# Fitting a nanobody to an acidic, partly oily helical surface

The site on this Hpt protein from Rhodobacterales poses a problem of mixed chemistry. Its helices display nonpolar side chains among aspartates and glutamates. Covering nonpolar surface is generally favorable, but taking water away from a carboxylate is costly unless another partner replaces it.

The target sequence is: MIDWSRVEELRDEIGAEDFDEVDELFLSEVEDRIDLALTKAESESFEEDLHFLKGSALNLGFDQFAQLCGAGEQQAANGLLFERMDEIFSAYKNSKKMFLEHLSPDAGA

The starting nanobody is: QLQLVESGGGLVQAGGSMRLSCAASRNIESYLVGWHRQAPGKQRELVAKILGKSTTYADSVKGRFTISRDNTKNTVYLQMNSLKVEDTAVYYCAARSFLISEYYWGQGTQVTVSS

All structures and binding effects here are predicted; none are measured. Residues are numbered sequentially along each chain, without an antibody numbering scheme.

At the start, the binder's CDR1 meets target L25, F26 and E29, its CDR2 meets target I14, D18, E21 and V22, and its CDR3 reaches from target E13 across F26 to F52 and N59. Each round mutates the template, meaning the best binder so far.

## Round 1

Do L51K, S54N and L99Y together improve binding to the target? No, they make predicted binding worse.

In the template, binder L51 rests against target I14 and V22, binder S54 hydrogen-bonds to target D18, and binder L99 nestles among target F26, E29, V30, S56 and L60. The variant cannot be placed reliably. A charge on nonpolar surface or a ring in a crowded spot could be responsible, but the effects cannot be separated.

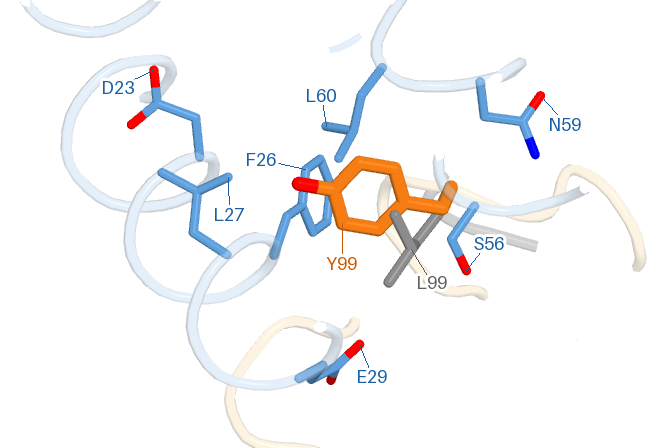
L99Y is laid onto the template's pose near target F26, E29, S56 and L60, with the old side chain gray, the new one orange and target residues blue. Dashes in these pictures mark polar contacts in a single prediction; the description keeps to bonds found in a majority of the models.

## Round 2

Would the S30W variant bind better or worse than the template? Worse, according to the prediction.

Binder S30, in CDR1, lies against target L25 and F26 and hydrogen-bonds to target E29. With tryptophan, no dependable arrangement emerges. The large ring probably fits poorly where a small hydroxyl reaches the carboxylate.

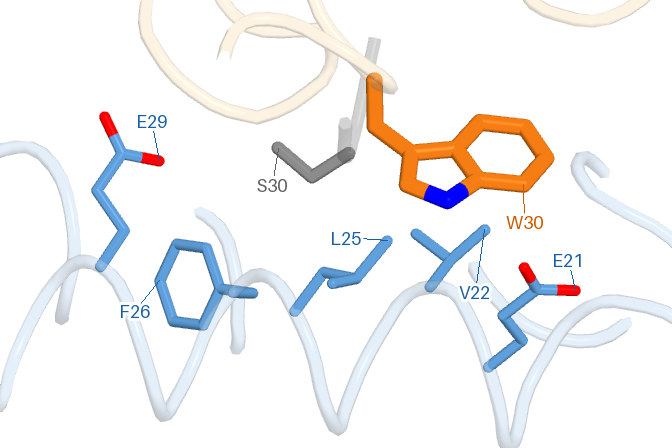
S30W is shown with target L25, F26 and E29.

## Round 3

Which direction does affinity move with G52L? Predicted affinity moves upward, and the variant becomes the template.

Binder G52, in CDR2, only grazes target E21. Leucine reaches target D18, E21 and V22. It likely fills vacant space, covering the valine and the carbon portions of the acidic side chains.

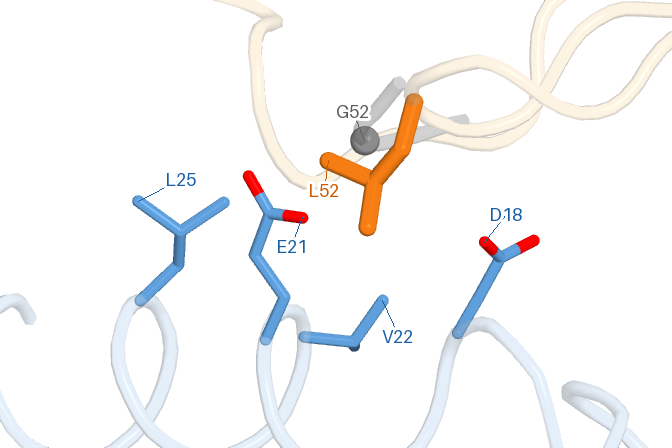
G52L is shown with target D18, E21, V22 and L25.

## Round 4

Does combining R96Y, F98Y and I100T raise binding? It does in the prediction, and all three CDR3 mutations carry forward.

Binder position 96 gives up a salt bridge to target E13 and keeps no steady contact. Binder Y98 retains the phenylalanine's contacts with target E13, I14 and F26, adds target L10, and hydrogen-bonds to the target E13 backbone. Binder T100 meets target F52, as isoleucine does. The added hydroxyl at 98 is a plausible contributor, though no variant isolates it.

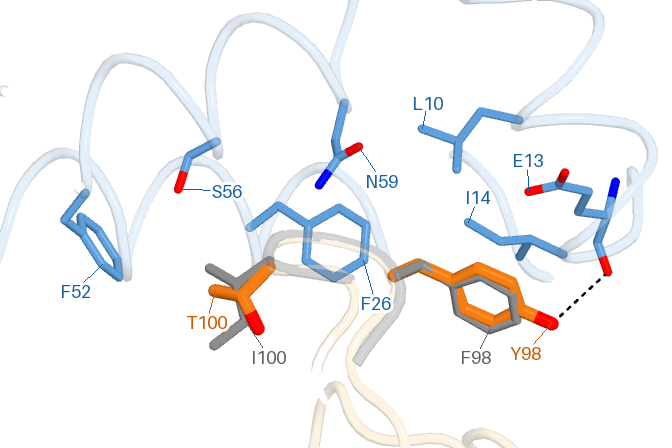
F98Y and I100T are shown with target L10, E13, I14, F26 and F52.

## Round 5

How would L51V change the binder's engagement with the target? It greatly weakens modelled engagement.

Binder L51 sits against target V22, whereas valine only skims target I14, D18 and V22. In this template, the shorter side chain seems unable to reach far enough for firm contact.

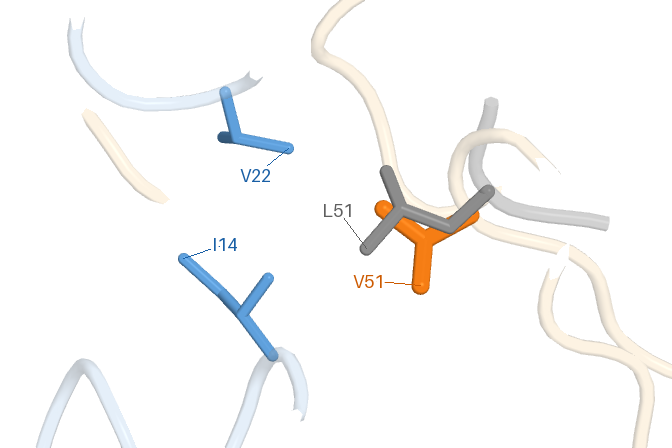
L51V is shown with target I14 and V22.

## Round 6

True or false: with Y98A, the binder no longer binds as well as the template? True, it is predicted to bind far less well.

Binder Y98 spans target L10, E13, I14 and F26 and bonds to the target backbone. Alanine removes both ring and hydroxyl, and the complex becomes uncertain, suggesting that this side chain is an anchor.

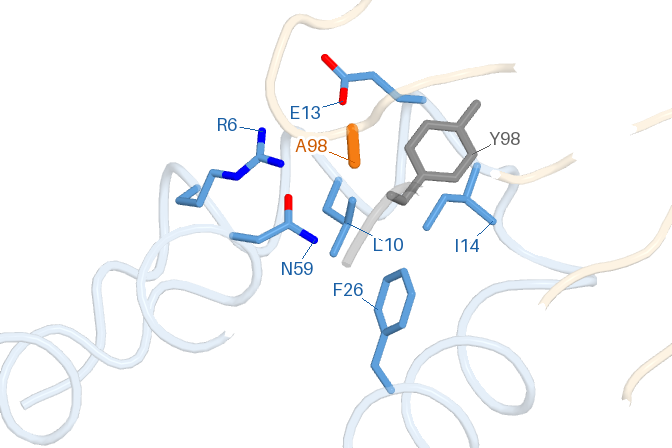
Y98A is shown with target L10, E13, I14 and F26.

## Round 7

Does S30H improve binding? No, computed binding is worse.

Like serine, binder H30 contacts target L25 and F26 and hydrogen-bonds to target E29, and it also leans against that glutamate. The contacts do not explain the loss, although the bulkier ring may be harder to accommodate.

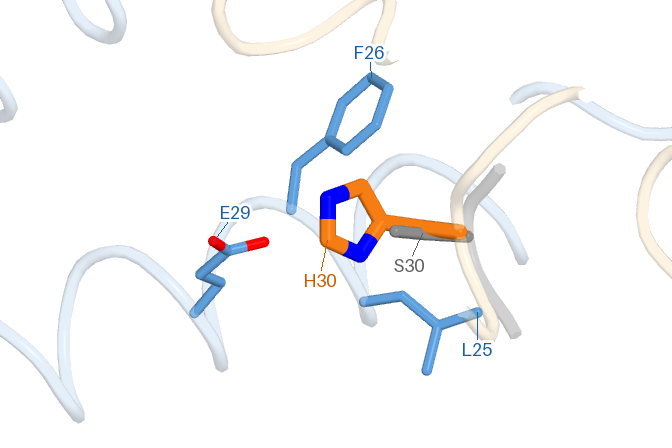
S30H is shown with target L25, F26 and E29.

## Round 8

Would a variant with E29A, L32T and L51V bind better or worse than the template? It is predicted to bind better, and it becomes the new template.

In CDR1, binder A29 only brushes target L25, which the glutamate contacts more fully, and position 32 has no steady target contact before or after. Binder position 51 trades target V22 for D18. The backbones of binder L52 and K53 gain hydrogen bonds to target D18, and binder L52 reaches target L25, while binder Y98 loses its bond to the target E13 backbone.

CDR2 appears to settle differently around the aspartate. Since L51V alone is harmful in round 5, its effect evidently depends on one or both CDR1 mutations.

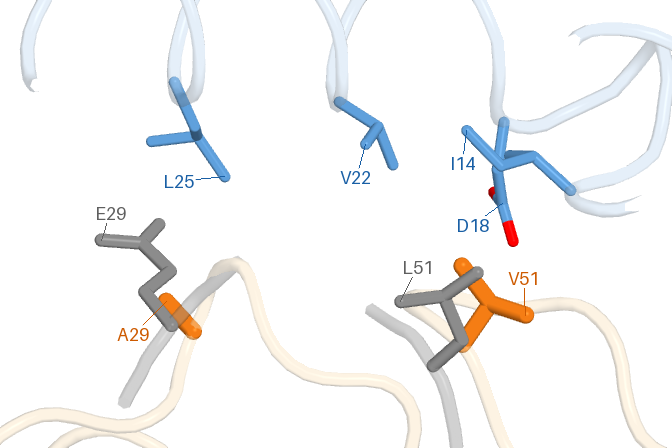
L51V and E29A are shown with target I14, D18, V22 and L25.

## Round 9

Which way does affinity move with S30V and S54H? Sharply downward, in the prediction.

Binder S54 now hydrogen-bonds to target E17 and D18, while binder S30 bonds to target E29. Both hydroxyls disappear, and the variant finds no convincing placement. Lost bonds to the acids could explain this, but neither mutation can be blamed separately.

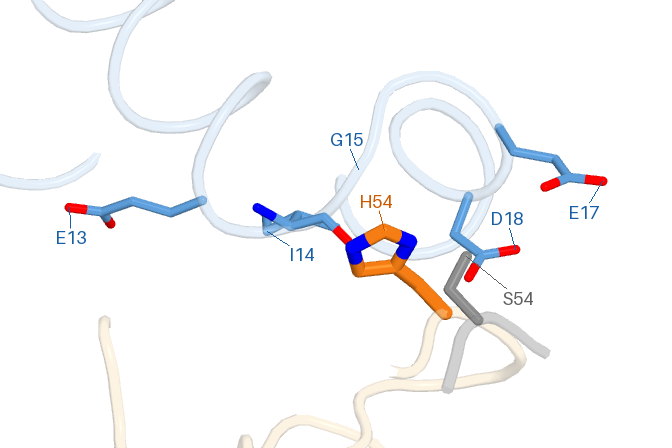
S54H is shown with target I14, E17 and D18.

## Round 10

Does Y31M raise binding? It doesn't; it lowers predicted binding greatly.

Neither tyrosine nor methionine at this CDR1 position touches the target steadily, so contacts offer no explanation. The ring may support the shape of the binder's own loops.

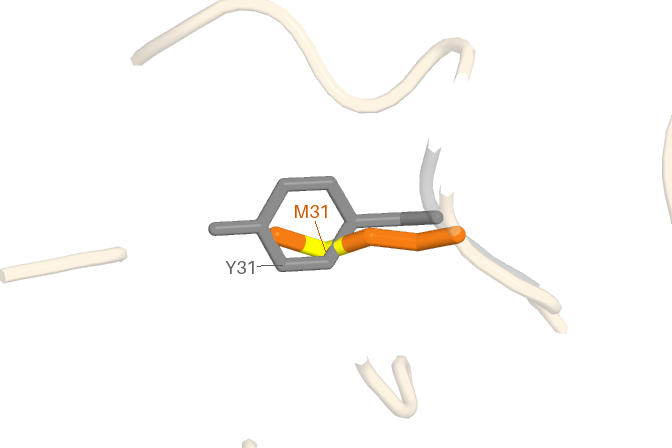
Y31M is shown, with no target residue close enough to draw.

## Round 11

How would S30L, K53N and Y98A change engagement? They are expected to weaken it severely.

Leucine cannot reproduce the bond from binder S30 to target E29, and alanine lacks the ring that covers target L10, I14 and F26. Binder K53 bonds to target D18 through its backbone, which asparagine could also do, but the modelled complex is too uncertain to tell. Y98A, damaging alone in round 6, may suffice to explain the drop.

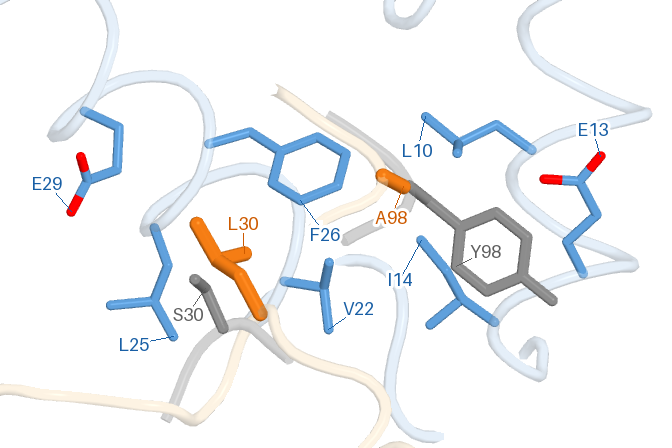
S30L and Y98A are shown with target L10, I14, L25, F26 and E29.

## Round 12

True or false: with S30F and S54N, the binder falls short of the template? True, its computed binding is much weaker.

The template's serines bond to target E29 and to target E17 and D18, respectively, while the variant has no trustworthy bound position. Phenylalanine's side chain cannot donate such a bond. Asparagine's can, but its different reach may not suit the site.

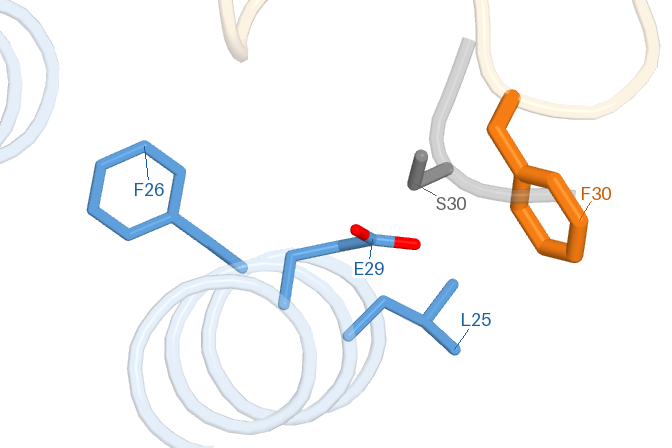
S30F is shown with target L25, F26 and E29.

## Round 13

Does V51L improve binding? No, it makes predicted binding worse.

Binder position 51 leaves target D18 and returns to target I14 and V22. The backbone bonds from binder L52 and K53 to target D18 vanish, as does the contact between binder L52 and target L25. This reversal isolates valine's advantage once binder A29 and T32 are present: the smaller residue probably lets the loop approach the aspartate.

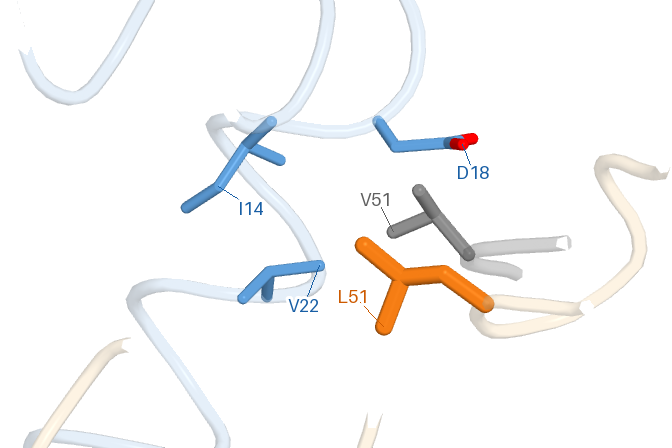
V51L is shown with target I14, D18 and V22.

## Round 14

Would the Y98W variant bind better or worse than the template? Far worse, as modelled.

Binder Y98 fits against target L10, E13, I14 and F26, but tryptophan yields no reliable complex. Together with the alanine result, this suggests that the patch needs a particular size and shape, and that aromatic character is insufficient.

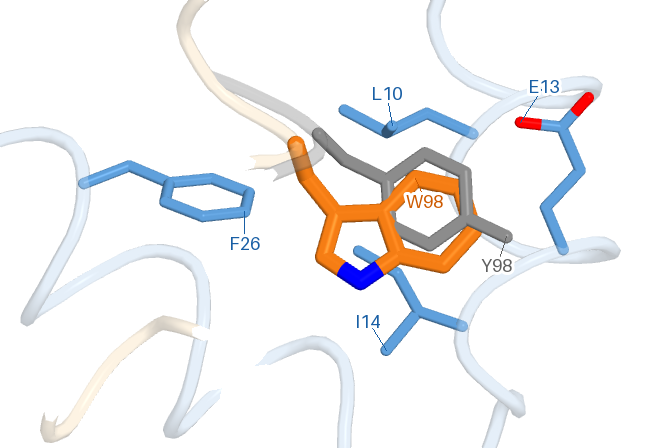
Y98W is shown with target L10, E13, I14 and F26.

## Round 15

Which direction does affinity take with S30A, S54R and S101G? Predicted affinity moves steeply downward.

These binder serines hydrogen-bond to target E29, to target E17 and D18, and to target N59, respectively. Without them, the binder's placement is unresolved. Arginine might seem a natural partner for the acids, yet its charge does not rescue this combination.

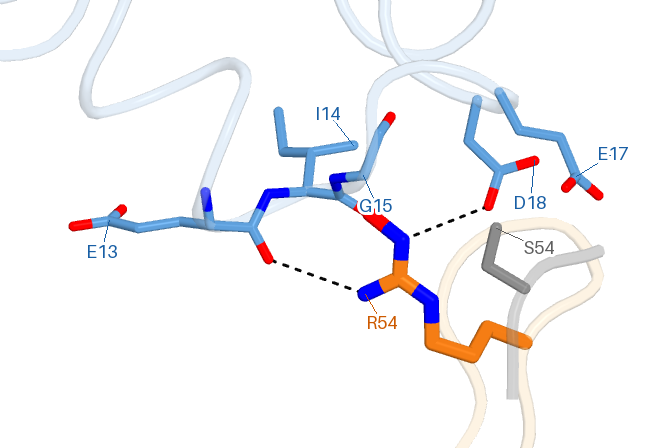
S54R is shown with target E13, E17 and D18.

## Round 16

Do T56E and Y103E raise binding? They do in the prediction, and both join the template.

Neither binder position, 56 in CDR2 or 103 in CDR3, contacts the target steadily before or after. The contacts leave the gain unexplained, and adding negative charge against an acidic site offers no obvious attraction. An indirect effect on the loops is possible.

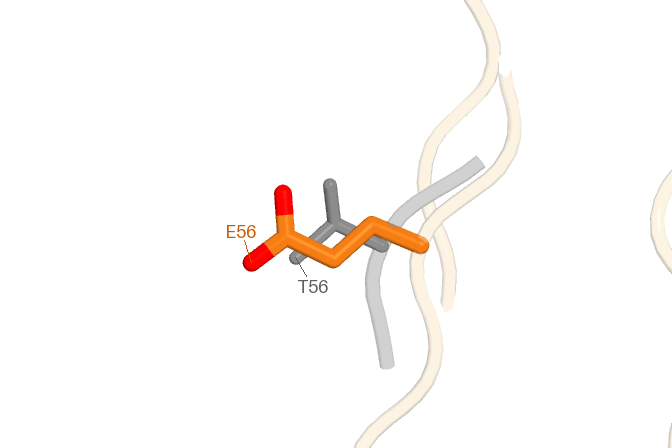
T56E is shown, with no target residue close enough to draw.

## Round 17

How would A29S, S30T and Y98L alter engagement? They weaken computed engagement substantially.

In the template, binder A29 grazes target L25, binder S30 bonds to target E29, and binder Y98 covers the patch around target I14. The variant's contacts cannot be assigned with confidence. Threonine keeps a hydroxyl but adds a branch, and leucine stays nonpolar but lacks a flat ring, so either could spoil the fit.

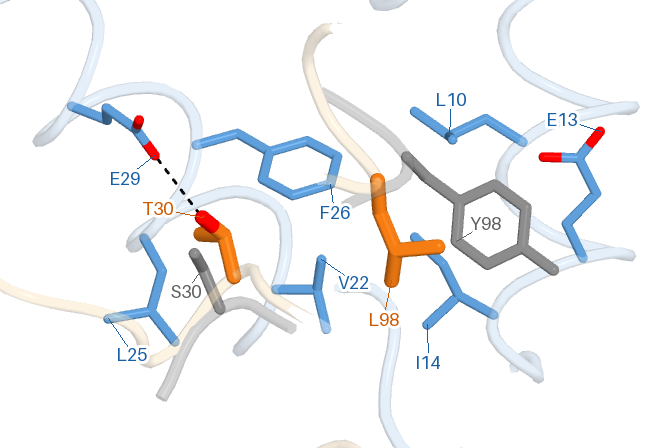
Y98L and S30T are shown with target L10, I14, L25, F26 and E29.

## Round 18

True or false: with A29P, K53R and T100I, the binder no longer matches the template's binding? True, it is predicted to bind far less well.

Binder P29 meets target L25 more fully than alanine, and binder I100 keeps the contact with target F52. Binder R53 forms a salt bridge to target E21 in place of the backbone bond to target D18. Binder V51 loses its contact with that aspartate, and binder L52 loses both its backbone bond to it and its contact with target L25. The new interactions apparently fail to repay this disturbance of CDR2, whichever mutation causes it.

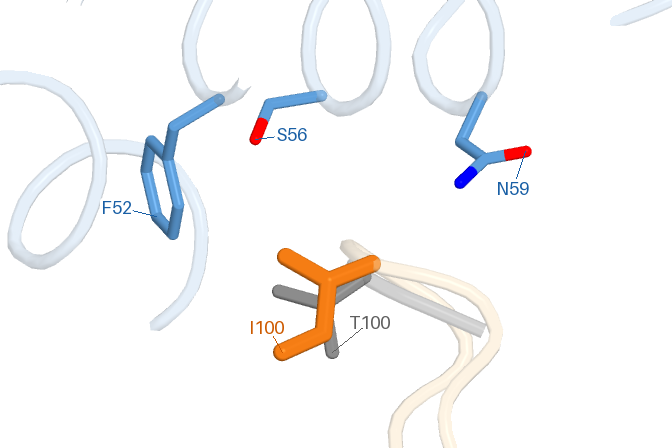
T100I is shown with target F52, S56 and N59.

## What this target wants from a binder

The best design comes from round 16 and is predicted to bind far better than the start. It carries E29A, L32T, L51V, G52L, T56E, R96Y, F98Y, I100T and Y103E.

Its sequence is: QLQLVESGGGLVQAGGSMRLSCAASRNIASYTVGWHRQAPGKQRELVAKIVLKSTEYADSVKGRFTISRDNTKNTVYLQMNSLKVEDTAVYYCAAYSYLTSEEYWGQGTQVTVSS

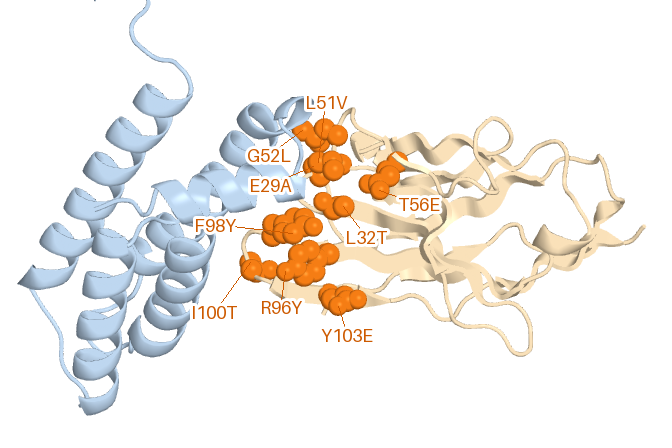
The final complex is shown with the target pale blue, the binder pale orange and side chains that differ from the start as orange spheres.

The predictions favor closely fitted side chains over the nonpolar surface. Binder Y98 covers target L10, I14 and F26, binder L99 sits among target F26, V30 and L60, and binder T100 meets target F52. In CDR2, leucine at 52 covers target V22 and L25.

For the polar groups, they favor small hydroxyls and backbone bonds. Binder S30 pairs with target E29, binder S54 with target E17 and D18, and binder S101 with target N59, although 54 and 101 are only mutated in combinations. The binder backbone at 52 and 53 also holds target D18. Valine at 51 supports that arrangement alongside binder A29 and T32, while leucine is preferred without them.

The predictions argue against bulk at binder position 30, against shrinking or enlarging binder Y98, and against trading the backbone bonds to target D18 for a salt bridge. They also favor keeping binder Y31, which matters despite having no steady contact with the target.